# Nanobody substitutions against acylphosphatase

The target is acylphosphatase from Pseudomonadota.

Target sequence: MIEEVVVHLIVHGRVQGVGYRAFVEREATRRDLQGWVRNCADGTVEALLTGNAAVVEDMIAACRRGPFGARVDAIERAPGHASALKDRRPGQAFSVLPTI

Starting nanobody: EVQLVESGGGLVQPGGSLRLSCAASGFTISSYRMHWVRQAPGKGLEWIGRISRSGDTLYAPSLKSLVTISRDNSKNTLYLQMNSLRAEDTATYYCVRRSLGGPHDERPHWGQGTTVTVSS

Computed backbone of the complex, before any changes:
Amino acid sequence: MIEEVVVHLIVHGRVQGVGYRAFVEREATRRDLQGWVRNCADGTVEALLTGNAAVVEDMIAACRRGPFGARVDAIERAPGHASALKDRRPGQAFSVLPTI
Amino acid sequence: EVQLVESGGGLVQPGGSLRLSCAASGFTISSYRMHWVRQAPGKGLEWIGRISRSGDTLYAPSLKSLVTISRDNSKNTLYLQMNSLRAEDTATYYCVRRSLGGPHDERPHWGQGTTVTVSS
Repeated sequence: MIEEVVVHLIVHGRVQGVGYRAFVEREATRRDLQGWVRNCADGTVEALLTGNAAVVEDMIAACRRGPFGARVDAIERAPGHASALKDRRPGQAFSVLPTI
Repeated sequence: EVQLVESGGGLVQPGGSLRLSCAASGFTISSYRMHWVRQAPGKGLEWIGRISRSGDTLYAPSLKSLVTISRDNSKNTLYLQMNSLRAEDTATYYCVRRSLGGPHDERPHWGQGTTVTVSS
């Protein structure tokens, strides 16, 4: 059974300047997930995760823990749109995008 | 044009209370997730909480007992009630509009901020 989902996340807390995006990229790549991650000007980290539903849930649990030095206060999630995968850099399964 | 204008800041004594307002124009406030964030002098941004489109609230764990977010849809205005204010609550407070889960993500929209100083 293949169950694919697209999930859109906003991560709140002390999550910028602590290696959070690199953490997300590494953990998503390790799980063969597609998507992207970026910092936002309001202090949040935003991510799009695409892949097997159970793997995405495990990835979200990892995002709640975060890397050493991060404090994750909350993660908001919603179903995402596959069209948002077009924001990835060409040739990358998972991208770190510029801050918006 | 989307605009968010915070007000209600000022000088307050420790232990006091203050209600901040965020007047929104160019969009309907109940159609978006609305957030409060703050920045203390020399510090990074700290998320306070948000009210969802349906009216559900979520707060940073450290502030949950001290703050309340509400809105008045007829006035298109977001509120932040702060109680038992401490010197560490001295900051510039911003309201922020976010979208989540739509056809395309949007950058955050936020106001110019209102300054709260807690001092004896």

Every structure here is predicted, and every binding outcome is computed from those structures rather than measured.

## Trial 1: D105->I

In the binder's CDR3, D105 forms a salt bridge with target R38 but sits near the like-charged target D87. Predicted binding with D105->I improves, and the variant becomes the parent sequence. I105 rests against target W36 and A84. Hydrophobic contact and relief from repulsion probably outweigh the lost salt bridge.

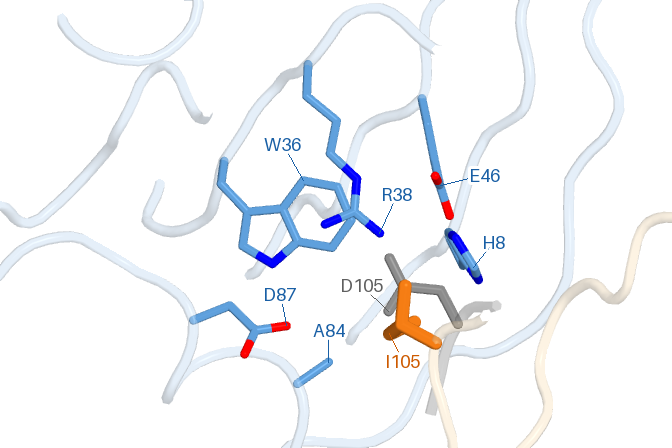
D105->I, old side chain gray and new orange, with target W36, R38, A84 and D87 in blue. Only one of the repeated predictions is pictured each time, with dashes for its possible hydrogen bonds; the description keeps to bonds found in a majority of the models.

## Trial 2: L58->W, R107->K

Framework L58 grazes target A74, and CDR3 R107 lies against target I100. The variant is predicted to be a far looser binder than the parent sequence, which stays. No reliable pose emerges, so contacts cannot show which substitution is responsible.

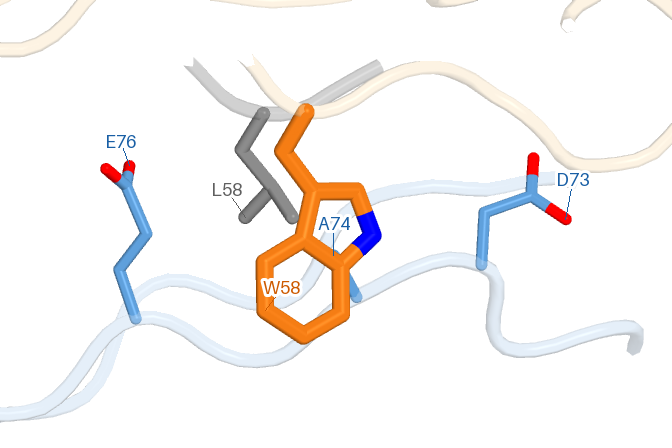
L58->W with target D73, A74 and E76.

## Trial 3: R50->N

Framework R50 lies against target E76 and forms a salt bridge with it. Computed against the parent sequence, R50->N is strongly negative for binding and is dropped. The variant has no dependable placement. A short, neutral asparagine probably cannot replace arginine's reach and charge.

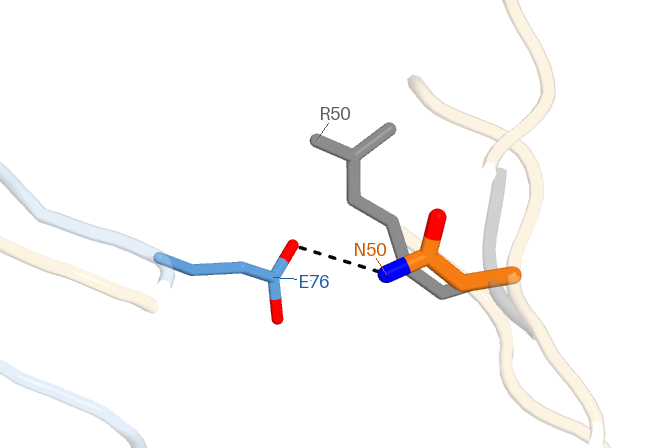
R50->N with target E76.

## Trial 4: R98->A, L100->K, G101->I

In CDR3, R98 forms salt bridges with target D42 and E46, hydrogen-bonds to T44 and touches I10. Binder L100 nestles among target H8, I10, E76, R77 and A78, while the binder's G101 backbone hydrogen-bonds to target H8 and H81.

Together the substitutions strongly disfavor predicted binding, and none is kept. The pose is uncertain. Lost salt bridges, a buried charge and a crowded backbone are all plausible causes.

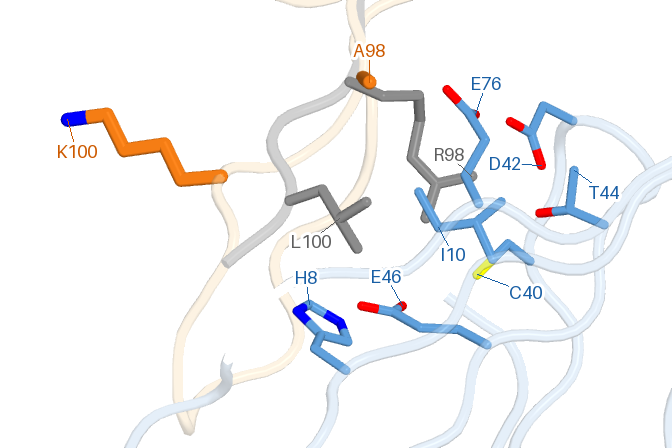
L100->K and R98->A laid onto the parent's pose, with target H8, I10, D42, T44 and E46.

## Trial 5: G102->S, P103->Y, I105->F

In CDR3, G102 brushes target H81, P103 rests on it, and I105 contacts target W36 and A84. Modelled binding worsens, so the parent sequence stands.

S102 and Y103 keep similar contacts, and F105 adds target H8 and E46, but binder P108 loses target C40. The larger rings may displace the loop, which would explain why added contacts bring no benefit.

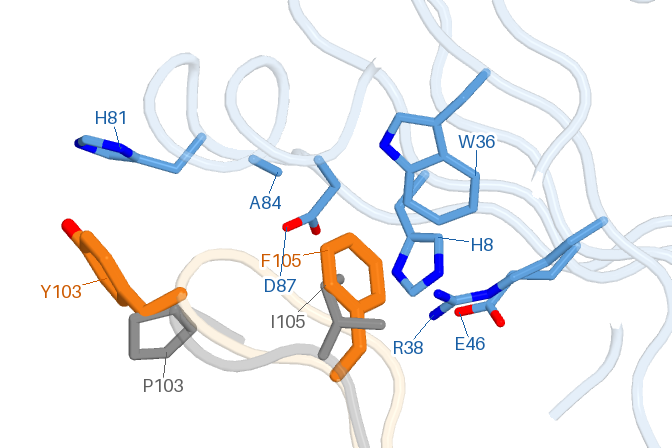
I105->F and P103->Y with target H8, W36, E46, H81 and A84.

## Trial 6: R98->H, L100->F

Binder R98 bridges target D42 and E46, and binder L100 occupies the patch around target H8 and I10. This variant is expected to bind far more loosely than the parent sequence and is discarded. Its contacts cannot be assigned reliably. Histidine, shorter and mostly neutral, probably serves the acids poorly, and phenylalanine may fit badly.

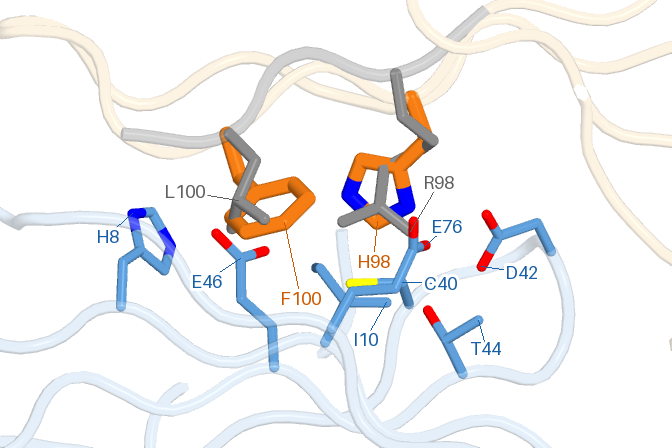
L100->F and R98->H with target H8, I10, D42 and E46.

## Trial 7: R33->Y, L100->F

CDR1 R33 forms a salt bridge with target E76, which also borders the patch holding binder L100. The computed outcome is negative for binding, and the parent sequence remains. Without a trustworthy pose, either the lost charge or the ring at position 100 could be responsible.

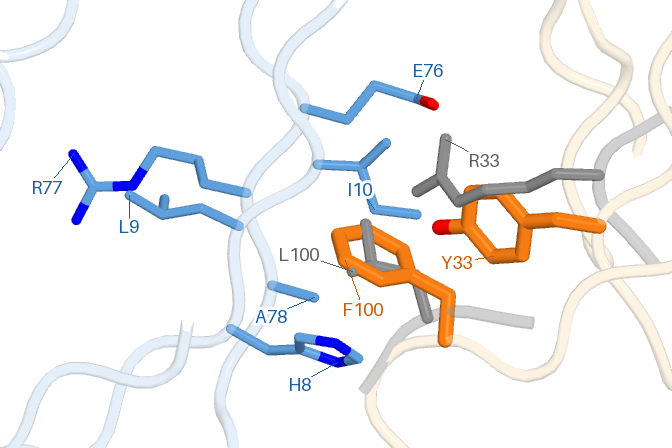
L100->F and R33->Y with target H8, I10, E76, R77 and A78.

## Trial 8: L58->W

Framework L58, in light contact with target A74, now changes alone. The substitution disfavors predicted binding and is not retained. W58 only skims target D73 and A74, so its bulk apparently buys little packing. The larger loss in trial 2 suggests that R107->K adds a cost there.

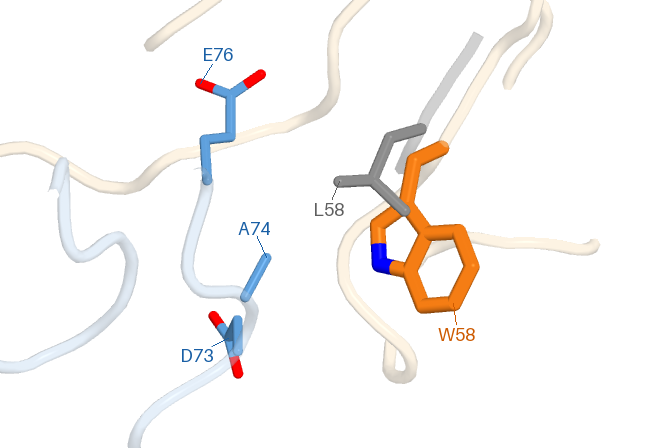
L58->W beside target D73, A74 and E76.

## Trial 9: L100->R

CDR3 L100 contacts target H8, I10, E76, R77 and A78. Predicted binding with L100->R worsens sharply, leaving the parent sequence in place. No convincing pose results. Despite the nearby acid, this strand surface seems to prefer a compact hydrophobic side chain to a long, charged one.

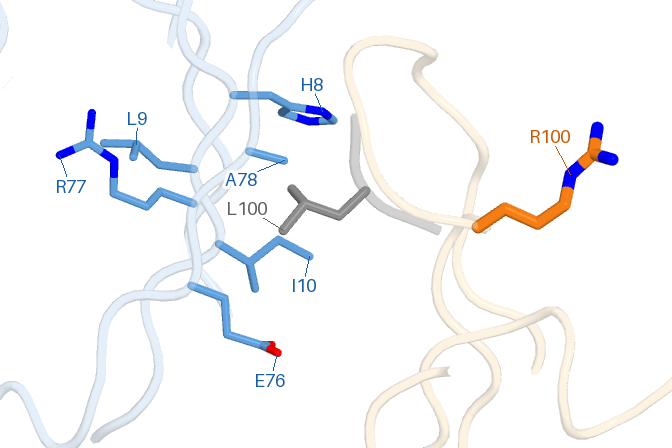
L100->R laid onto the parent's pose, with target H8, I10, E76, R77 and A78.

## Trial 10: P108->L

CDR3 P108 sits against target C40, D42 and I100. The leucine variant is modelled as a looser binder than the parent sequence and is set aside.

L108 keeps target C40 and D42 and adds A41, while binder A60 and I105 gain target D73 and D87, respectively. However, binder positions 107 and 108 both lose target I100. Proline may hold the loop in a shape that reaches this residue.

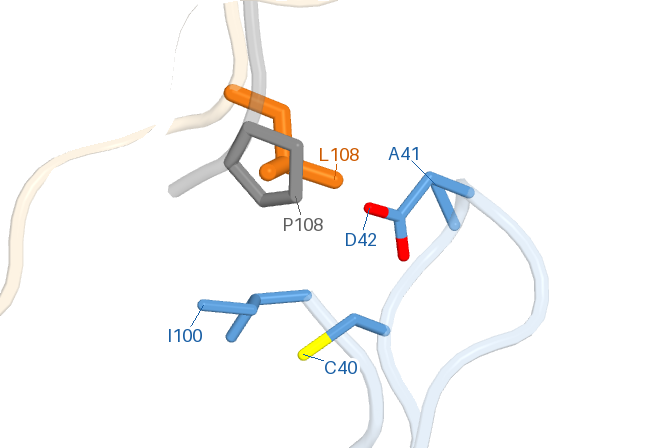
P108->L with target C40, A41, D42 and I100.

## Trial 11: V96->Y, R107->G, P108->Y

In CDR3, V96 touches target D42, R107 touches target I100, and P108 touches both plus target C40. Computed against the parent sequence, the combination is negative for binding and is dropped.

Y96 hydrogen-bonds to target D42, and Y108 to the backbone of target A41 and I100. G107 has no stable contact, and binder W47 and R98 lose packing against target D73 and D42, respectively. The new hydrogen bonds apparently fail to repay the lost packing.

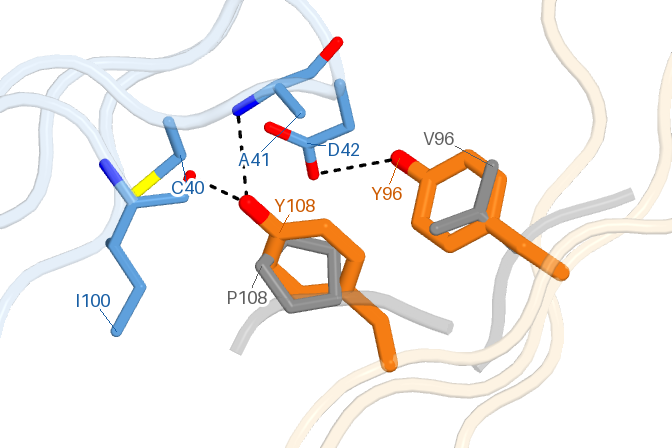
P108->Y and V96->Y with target C40, A41, D42 and I100.

## Trial 12: R50->K, L58->S, V96->W

Framework R50 pairs with target E76, framework L58 grazes target A74, and CDR3 V96 meets target D42. These substitutions strongly disfavor modelled binding, and the parent sequence stays. The pose is unresolved. Keeping a positive charge at position 50 is insufficient here, although either accompanying change could cause the loss.

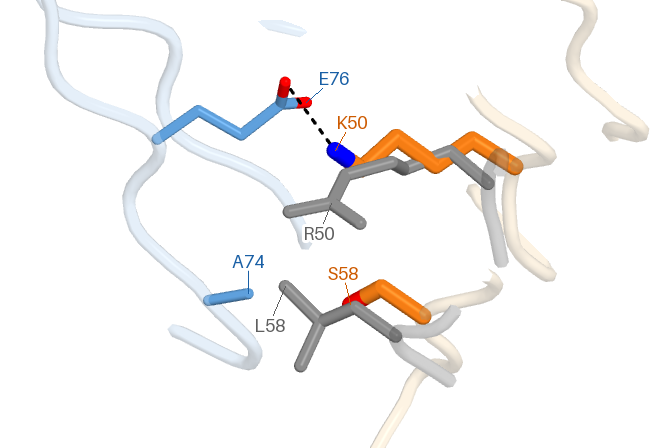
R50->K and L58->S with target A74 and E76.

## Trial 13: R33->K, L100->T, P103->Q

Binder R33 pairs with target E76, binder L100 covers the patch around target I10, and binder P103 leans on target H81. Predicted binding worsens greatly, and nothing carries forward. No reliable contacts are available. The smaller, polar threonine is a likely contributor, given the sensitivity of position 100 in trial 9.

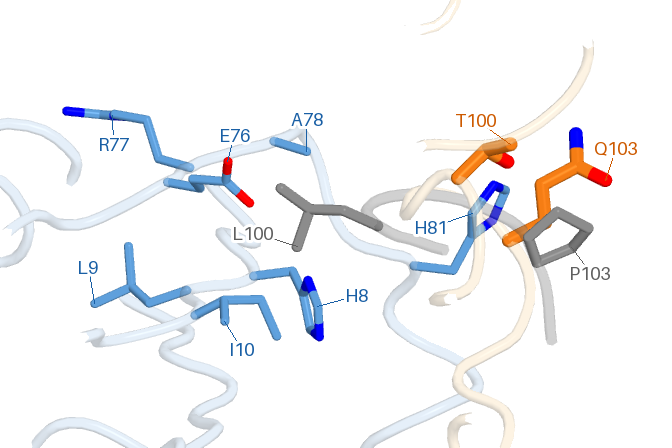
L100->T and P103->Q with target H8, I10, E76 and H81.

## Trial 14: G101->N, R107->Y

In CDR3, the G101 backbone hydrogen-bonds to target H8 and H81, and R107 contacts target I100. The result is a far looser predicted binder than the parent sequence, which is retained. The variant cannot be placed with confidence. Those backbone bonds may need glycine's conformational freedom, but the two substitutions are not separated.

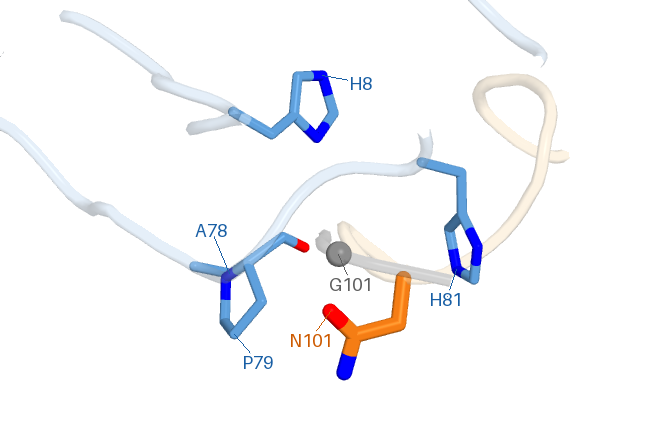
G101->N with target H8, A78, P79 and H81.

## Trial 15: R33->Y, S99->N, P103->E

CDR1 R33 forms a salt bridge with target E76. In CDR3, S99 brushes target H8 and I10, and P103 rests on target H81. The computed outcome is positive for binding, and all three substitutions enter the parent sequence.

Y33 only grazes target E76, N99 and E103 keep their predecessors' contacts, and binder I105 gains target H8. Glutamate may complement target H81, though no substitution can be credited alone. The R33 salt bridge appears dispensable here, which points toward L100->F as the liability in trial 7.

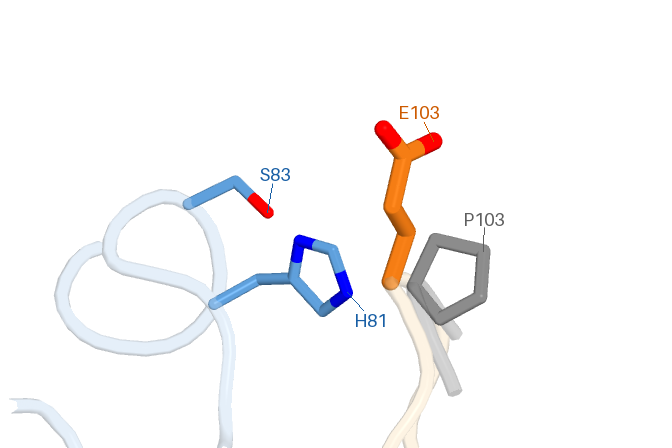
P103->E with target H81 and S83.

## Trial 16: V96->I, G102->S

In the new parent's CDR3, V96 only just reaches target D42, and G102 skims target P79 and H81. The pair favors predicted binding, and both substitutions join the parent sequence.

I96 sits more fully against target D42, S102 lightly touches target H8 and H81, and binder I105 loses target H8. Isoleucine's extra carbon may fill a small gap. Serine's contribution is unclear, since it also appears in the unfavorable trial 5.

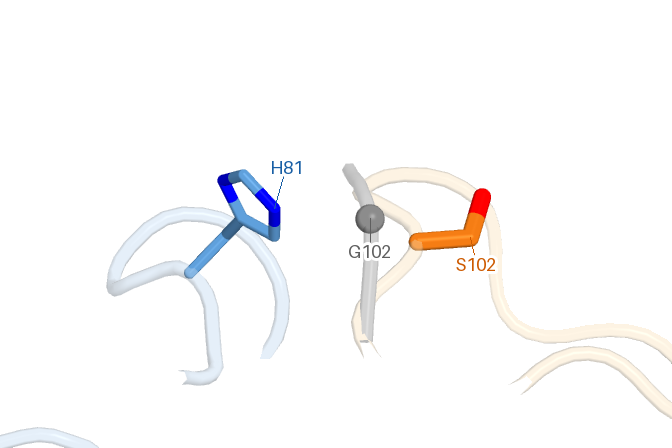
G102->S with target H81.

## Trial 17: L100->W, S102->L, R107->Y

In CDR3, L100 fills the patch around target I10, S102 brushes target H8 and H81, and R107 lies against target I100. Modelled binding worsens severely, so the parent sequence is unchanged. There is no dependable pose to inspect. Tryptophan may be too large for the leucine site, although R107->Y is also shared with the loss in trial 14.

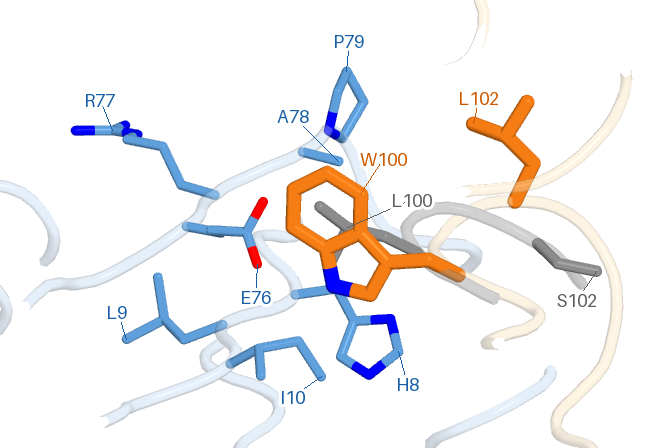
L100->W and S102->L with target H8, I10, E76, A78 and P79.

## The resulting sequence and the target's preferences

The best design comes from trial 16 and is predicted to bind far better than the start. It carries R33->Y, V96->I, S99->N, G102->S, P103->E and D105->I.

Final sequence: EVQLVESGGGLVQPGGSLRLSCAASGFTISSYYMHWVRQAPGKGLEWIGRISRSGDTLYAPSLKSLVTISRDNSKNTLYLQMNSLRAEDTATYYCIRRNLGSEHIERPHWGQGTTVTVSS

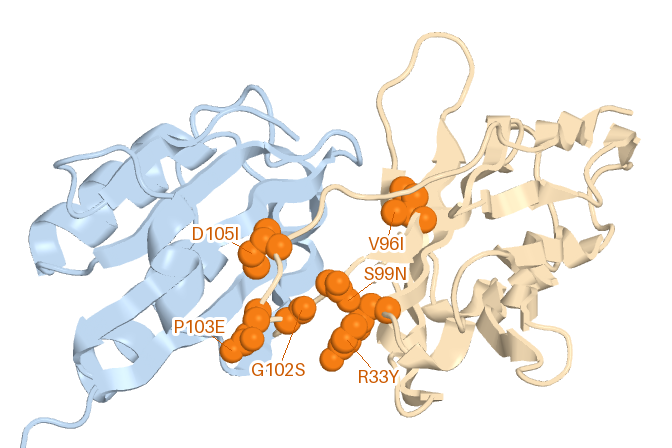
The final complex, target pale blue and binder pale orange, with side chains that differ from the start as orange spheres.

The predictions favor arginines facing the target's acids: binder R50 against E76, and binder R98 against D42 and E46. They also favor leucine at binder position 100, on the strand surface around target H8 and I10, followed by a glycine whose backbone bonds to target H8 and H81. Of these positions, only 50 and 100 are tested alone.

Around this core, moderately sized nonpolar side chains fare best: I105 on target W36, P108 on target C40 and D42, and possibly I96 on target D42. Binder R107 reaches target I100, and binder E103 meets target H81. Framework L45 and W110 cover target D42, and framework W47 engages target H12 and A74, though these three are never varied.

The predictions argue against shortening or neutralizing R50 and R98, replacing L100, placing aspartate at position 105 near target D87, or putting tryptophan at position 58. Every variant that changes binder G101, R107 or P108 also fares worse, mostly in combination with other substitutions, and extra contacts from larger side chains are no guarantee of better predicted binding.